Engineer: What kind of surface does the binder cover on our target, a DUF1579 domain-containing protein from Hyphomonas?

The target is: MITRLLGTYTGTGTWFEDSGRTCRYVISQTITRTPDGFRFAFHHTFENDDPEVDAVFDMVWSTGPLFLLKAGGTELGRGYVLDGFCHYTVELPGNLVEVSCLKTETGLKVWGSASRNKAGHAIAWTETLTG

The starting nanobody, numbered sequentially, is: QVQLVESGGGLVQAGGSLRLSCAASGFLDIQGAIAWYRQAPGKEREWVAAISYIRDSRKYADSVKGRFTISRDNAKNTVYLQMNSLKPEDTAVYYCYVNFFPFYWGQGTQVTVSA

Predicted starting complex, target first:
């Protein structure tokens, strides 16, 4: 049920590279209802000098709890929402991204991985959000 | 499918100007962020400039502030990097990144600045 996940959240995360490097980042994120699904919009600011991230995903319901993930109208992945839990994948050239998001009493817990970052390394992250 | 094509590189004398273009599909149709990175021979790739459509903001690395300008043409789904007052230390391959999990970029375009 998407209703439990809707909201405005802020918090922090840490990514971990297979090289042993890590970086902390600050997060703002909204999850809002749209006519045919819901929208994830998020902004990340990193402790290193990496440029900030702004992204918007439109999730479009397909069957029951299942959705397609789109960015700019382009289908990039798919996922599902059940009982305050959301999981999705994104396939990019040379990179498989997987993300899980769980509604907690105070906000969201998020974790994910990508098979390749901009330096060519596998990366994983955790995020704790309040909202 | 996200696709990025950089163009506009070349050889230019110090003090000159170039405009790089990044033609993209996918994230340029939404309110994401696009960034330029560069990599000189033997050096790590470094961030140069970024534009966020969502926040209507532009940001620059200290080494290029006042000389480089990032902009977007929404009708063409193209992001530009106007590079003025070029210096030999700006010599690098310039890459356009879609800053979605910062994990996708184009093939790059070479900029060479002669003394």
């Amino acid at each position: 049920m998407i209703t439990r996940l809707l909201g405005t959240y802020t918090g922090t995360g840490t990514w971990f590279e297979d090289s042993g490097r890590t970086c902390r980042y600050v997060i703002s994120q909204t999850i809002t209802r749209t006519p045919d699904g819901f929208r994830f919009a998020f902004h990340h600011t990193f402790e290193n000098d990496d440029p900030e991230v702004d992204a918007v995903f439109d999730m479009v319901w397909s069957t029951g709890p299942l959705f397609l993930l789109k960015a700019g109208g382009t289908e990039l992945g798919r996922g599902y929402v059940l009982d305050g839990f959301c999981h999705y994948t994104v396939e990019l050239p040379g990179n498989l991204v997987e993300v899980s998001c769980l509604k907690t009493e105070t906000g969201l817990k998020v974790w994910g991985s990508a098979s390749r970052n901009k330096a060519g390394h596998a990366i994983a992250w955790t995020e704790t959000l309040t909202g | 499918q996200v696709q990025l094509v950089e163009s506009g590189g070349g050889l230019v004398q110090a003090g000159g100007s170039l405009r790089l273009s990044c033609a993209a599909s996918g994230f340029l149709d939404i309110q994401g962020a696009i960034a330029w990175y560069r990599q000189a021979p033997g050096k790590e790739r470094e961030w140069v400039a970024a534009i966020s459509y969502i926040r209507d903001s532009r940001k620059y690395a200290d080494s290029v502030k006042g000389r480089f300008t990032i902009s977007r043409d929404n009708a063409k789904n193209t992001v530009y990097l106007q590079m003025n007052s070029l210096k030999p230390e700006d010599t690098a391959v310039y890459y356009c990144y879609v800053n979605f999990f910062p994990f996708y970029w184009g093939q790059g375009t070479q900029v060479t600045v002669s003394a």

Analyst: A patch of strands and loops, mixing hydrophobic and charged side chains. The starting nanobody, our initial working design, has no reliable placement there. All structures and binding effects here come from prediction, not laboratory measurement.

Engineer: The first trial puts S52V in the binder's CDR2 and F100M/F103Y in CDR3. Would the complex be more or less stable?

Analyst: Less stable, by prediction. Position 52 loses a hydroxyl, 100 loses its ring and 103 gains a hydroxyl, but neither design docks convincingly enough for contacts to explain the drop.

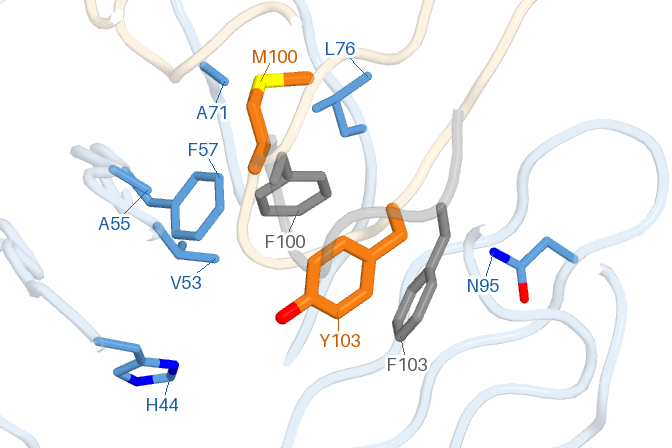
F103Y and F100M near target V53, F57 and L76, with old side chains gray, new ones orange and target residues blue. Throughout, dashed lines are the polar contacts of just the one model drawn; some don't hold up in repeat predictions, and the text doesn't count them.

Engineer: Would G26S/I30L in CDR1, with N99Y in CDR3, be preferred over the working design?

Analyst: No, the working design is predicted to bind better. Serine restricts a flexible glycine position, leucine moves a branch and tyrosine adds bulk, yet placement stays uncertain.

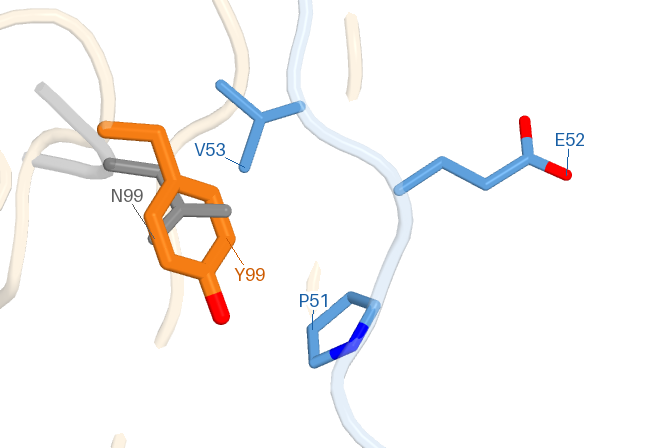
N99Y with target P51, E52 and V53.

Engineer: Does D29Y/S52D/F100L, one substitution per CDR, retain less affinity?

Analyst: Yes, it is expected to retain less. An acid leaves CDR1 and another enters CDR2, with no dependable interface to show whether that matters.

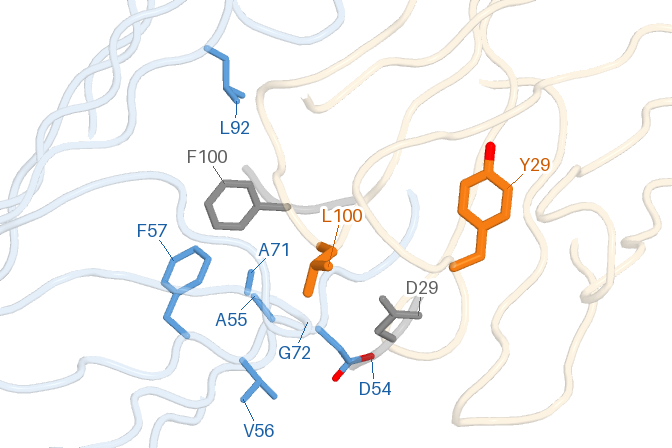
F100L and D29Y with target A55, F57, A71 and G72.

Engineer: Would R55G in CDR2, together with N99F, make the complex more or less stable?

Analyst: Less stable in the model. The binder loses a positive charge and gains a hydrophobic ring, but its position remains unresolved.

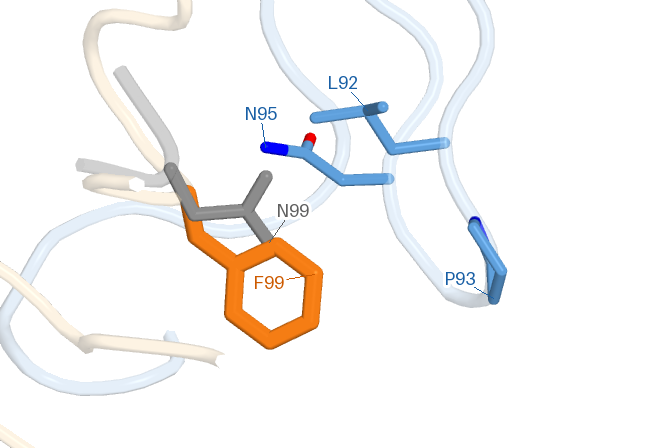
N99F with target L92, P93 and N95, the old binder laid onto the new pose.

Engineer: Is F27W in CDR1, with R55S/N99E, preferable for engaging the target?

Analyst: No, the prediction favors the working design. This variant is more negative, which might suit an acidic patch poorly, though no trustworthy contacts support that.

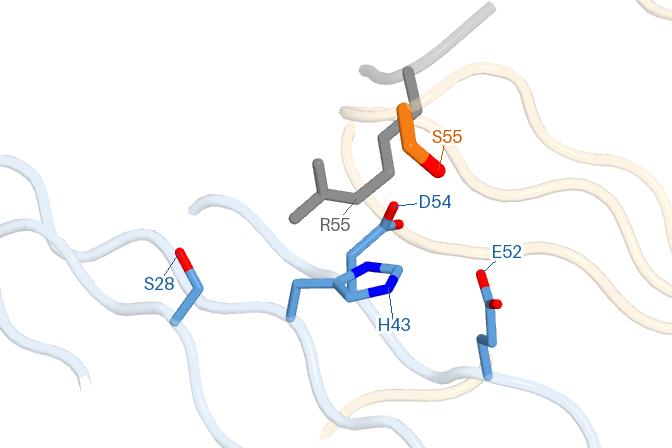
R55S with target H43, E52 and D54.

Engineer: Does G26Q, with Y104R at the end of CDR3, give up affinity?

Analyst: Yes, predicted affinity falls. Both positions take long polar side chains, and neither finds a clear partner.

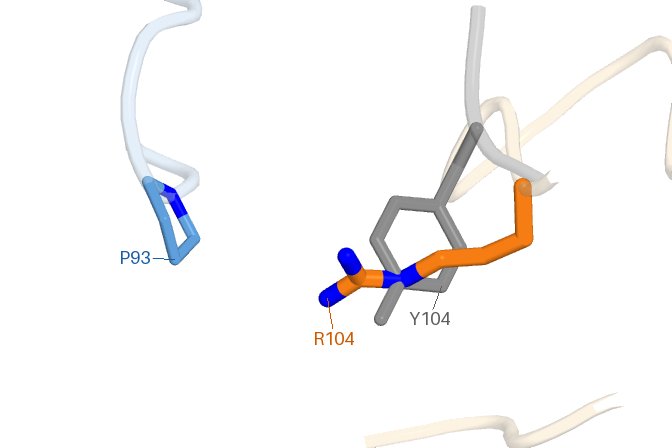
Y104R with target P93.

Engineer: How would F27Y/F103A affect the stability of the complex?

Analyst: It is computed to be less stable. One binder ring gains a hydroxyl and another is cut back to a methyl, while docking remains ambiguous.

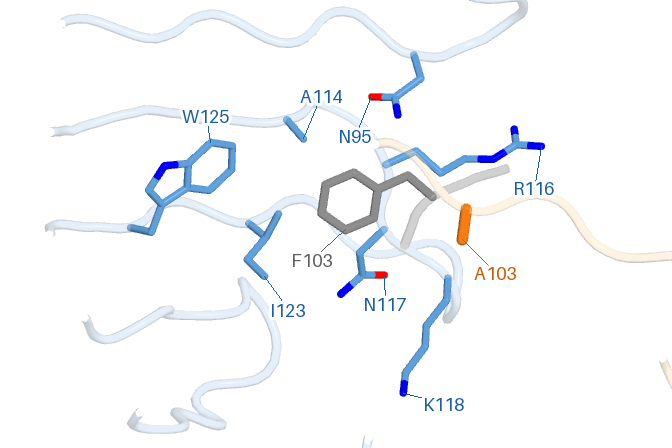
F103A with target N95, R116 and K118.

Engineer: Would F27S/I30Y/G32N, all in CDR1, be preferred?

Analyst: No, the two are predicted to bind about equally. Removing one ring and adding another along the loop still yields no definite interface, so the working design stays.

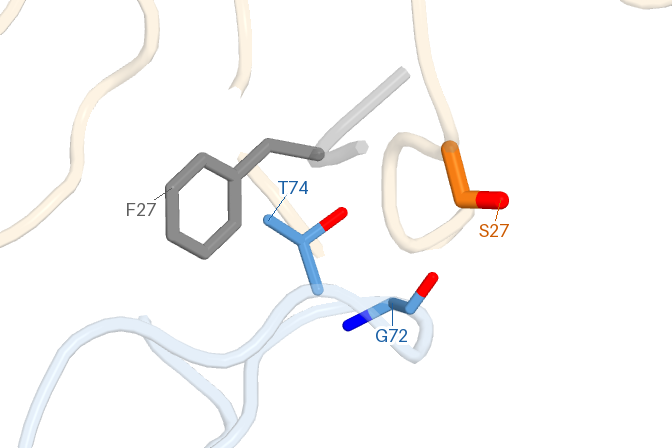
F27S with target G72 and T74, the old binder laid onto the new pose.

Engineer: Does S52R/R55H/F100L retain less affinity?

Analyst: Yes, less is predicted. Arginine moves within CDR2 and CDR3 loses a ring, again without a credible pose. Every variant replacing F100 has fallen behind, but always alongside other substitutions.

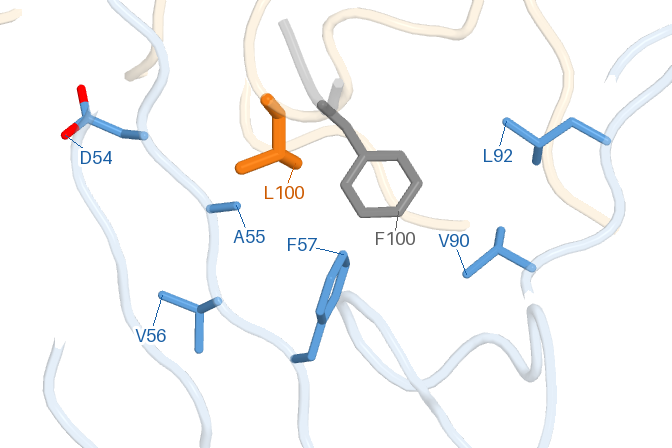
F100L with target A55, F57 and V90.

Engineer: If S52T/F103I went into the binder, would the complex be more or less stable?

Analyst: Far more stable, the model says, and this becomes the working design. Where neither old residue had a definable partner, binder T52 now rests against target E52 and D54, and binder I103 against target L92.

Threonine keeps serine's hydroxyl and adds a methyl, plausibly filling space while staying compatible with the acids. Isoleucine offers a hydrophobic match for leucine. They arrive together, so neither earns the credit alone.

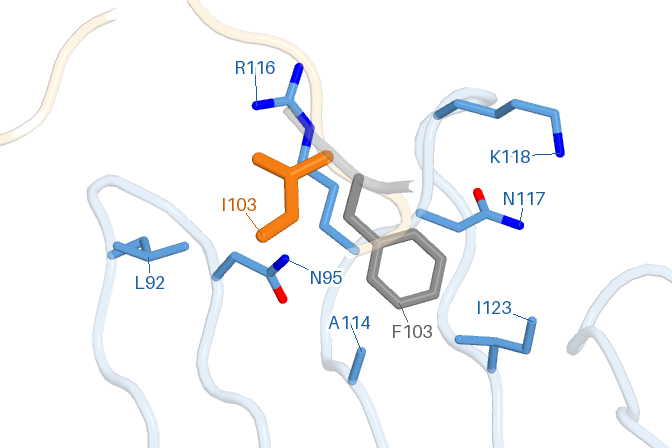
F103I with target L92, N95 and R116.

Engineer: Would A33V in CDR1, with N99Y, be preferred over that design?

Analyst: No, the working design is predicted to bind far better. Binder A33 and N99 both touch target V53, and the A33 backbone hydrogen-bonds to the backbone and side chain of target D54. With the substitutions, the binder no longer docks reliably. Larger side chains may crowd this close approach, though either could be responsible.

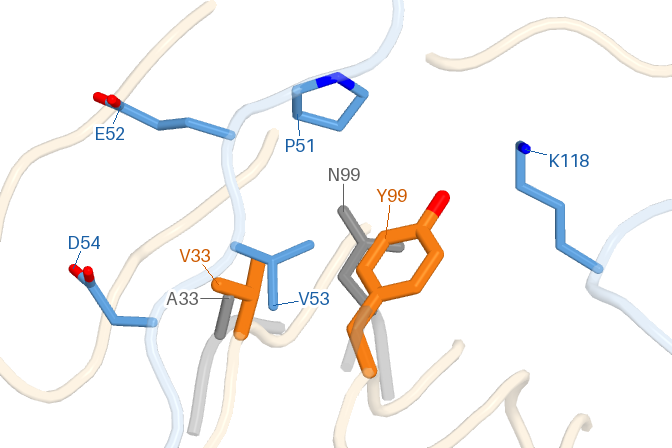
A33V and N99Y with target E52, V53 and D54.

Engineer: Does Q31L/A33N in CDR1, with I103K, retain less affinity?

Analyst: Yes, far less by prediction. Binder Q31 hydrogen-bonds to the backbone of target V56 through both its backbone and its side chain, whereas L31 makes no lasting contact. Binder N33 still reaches V53 and bonds to D54, but loses the backbone pairing. Charged K103 leaves target L92 and only grazes other residues.

The binder shifts, gaining a hydrogen bond from T52 to target D54 but losing one from F27 to target T74. Disrupted strand pairing and lost hydrophobic contact are both plausible causes.

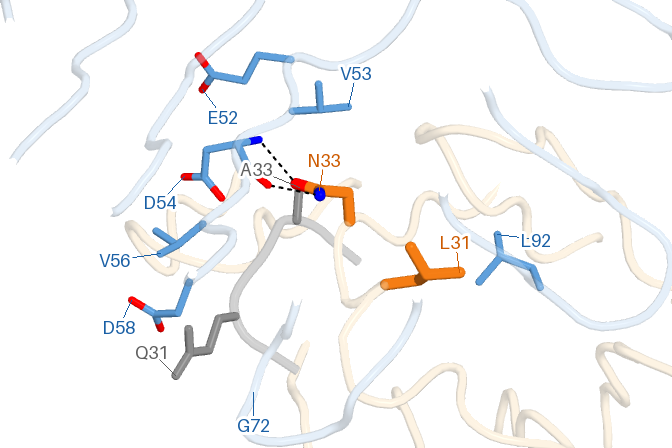
A33N and Q31L with target V53, D54 and V56.

Engineer: Would Y53F in CDR2, with Y104V, leave the complex more or less stable?

Analyst: Much less stable in the model. Binder Y53 lies against target V56 and bonds to D54 through its backbone, while binder Y104 contacts and hydrogen-bonds to target R116. The variant has no dependable pose. Phenylalanine could in principle preserve both Y53 interactions, so I suspect the smaller, nonpolar V104, but nothing isolates it.

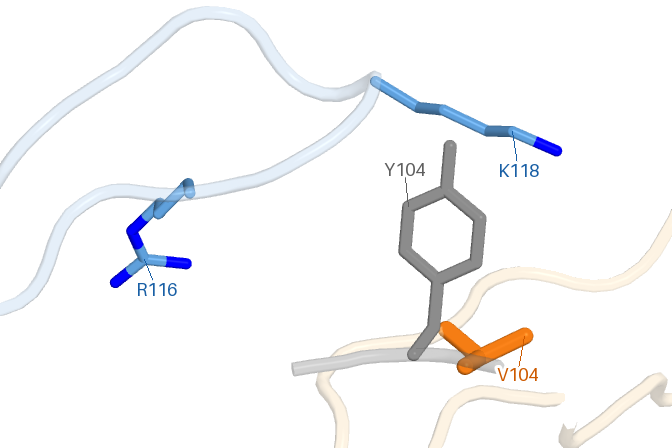
Y104V with target R116 and K118.

Engineer: Would I54V/D56K in CDR2, with N99F, be preferred?

Analyst: Yes, it is predicted to bind better and becomes the working design. Binder V54 keeps the backbone hydrogen bond to target D54, while giving up isoleucine's packing against D54 and V56. Binder F99 touches target V53 as asparagine did, and its ring probably suits valine better. Binder position 56 has no lasting contact before or after, though lysine may complement the nearby acids at a distance.

Elsewhere, binder P102 gains contact with target L92 as binder V2 loses it. Credit cannot be divided, and N99F's earlier appearance in a weaker variant suggests its companions matter.

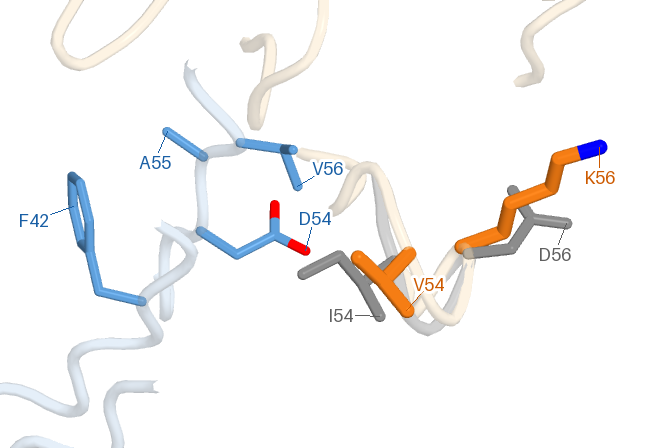
I54V and D56K with target D54, A55 and V56.

Engineer: Does I30R/A33N/R55K, across CDR1 and CDR2, retain less affinity?

Analyst: Yes, much less is expected. Binder R30 reaches target G72, where I30 had no persistent partner, and K55 merely brushes target D54, as R55 did. N33 again keeps V53 but loses backbone pairing with D54.

Binder Q31 and F27 also lose their backbone pairing with target V56 and G73. New contacts, including a salt bridge from binder E44 to target R21, apparently cannot make up for that.

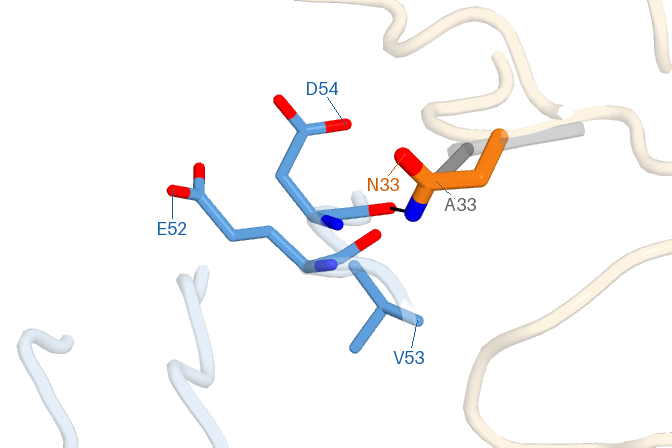
A33N with target E52, V53 and D54.

Engineer: Would I30R/Q31L, with R58I in CDR2, make the complex more or less stable?

Analyst: Far less stable, as computed. Binder R30 forms a salt bridge with target D58 and touches G72, but sits near the like charge of target R39. Binder L31 trades glutamine's hydrogen bonds to V56 for packing on target F57 and A71. Binder position 58 stays unengaged, and F27 again loses its pairing with target G73. The added contacts seem a poor exchange for backbone hydrogen bonds.

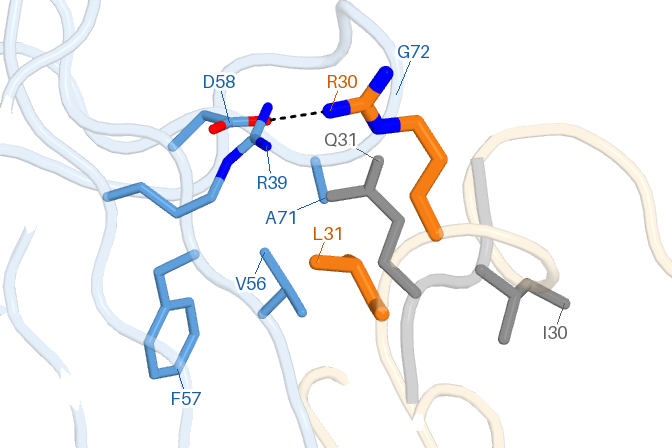
Q31L and I30R with target R39, V56, F57 and D58.

Engineer: Which design is best overall?

Analyst: The one carrying S52T/I54V/D56K/N99F/F103I, with a confidently modelled interface and far better predicted binding than the start.

Its sequence is: QVQLVESGGGLVQAGGSLRLSCAASGFLDIQGAIAWYRQAPGKEREWVAAITYVRKSRKYADSVKGRFTISRDNAKNTVYLQMNSLKPEDTAVYYCYVFFFPIYWGQGTQVTVSA

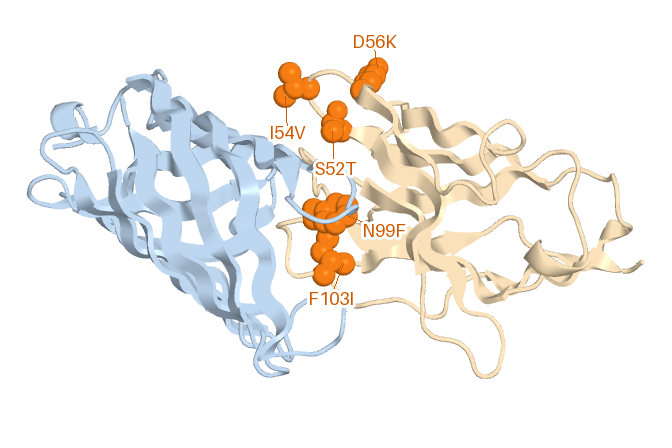
The final complex, with the target pale blue, the binder pale orange and side chains differing from the start as orange spheres.

Engineer: What does this target want from a binder?

Analyst: The predictions favor backbone pairing supported by hydrophobic packing. Binder Q31 and A33 pair with target V56 and D54, suggesting a hydrogen-bonding side chain at 31 and a small one at 33. Binder F27, L28 and D29 bond through their backbones to target G73, T74 and A71.

In CDR2, compact T52 fits beside the target's acids, the Y53 and V54 backbones bond to target D54, and S57 bonds to target E52. CDR3 supplies nonpolar surface: F99 on target V53, F100 on A55 and F57, F101 on F57 and L76, and P102 on V90, L92 and N95. Binder Y37, Y97 and W105 gather around target K118, while W47, A50 and K59 meet target P51.

The predictions argue against enlarging binder A33, putting arginine at 30, leucine at 31 or lysine at 103, and replacing tyrosines 53 and 104 together. Each warning comes from combined substitutions, but together they favor preserving the backbone hydrogen bonds over adding contacts at their expense.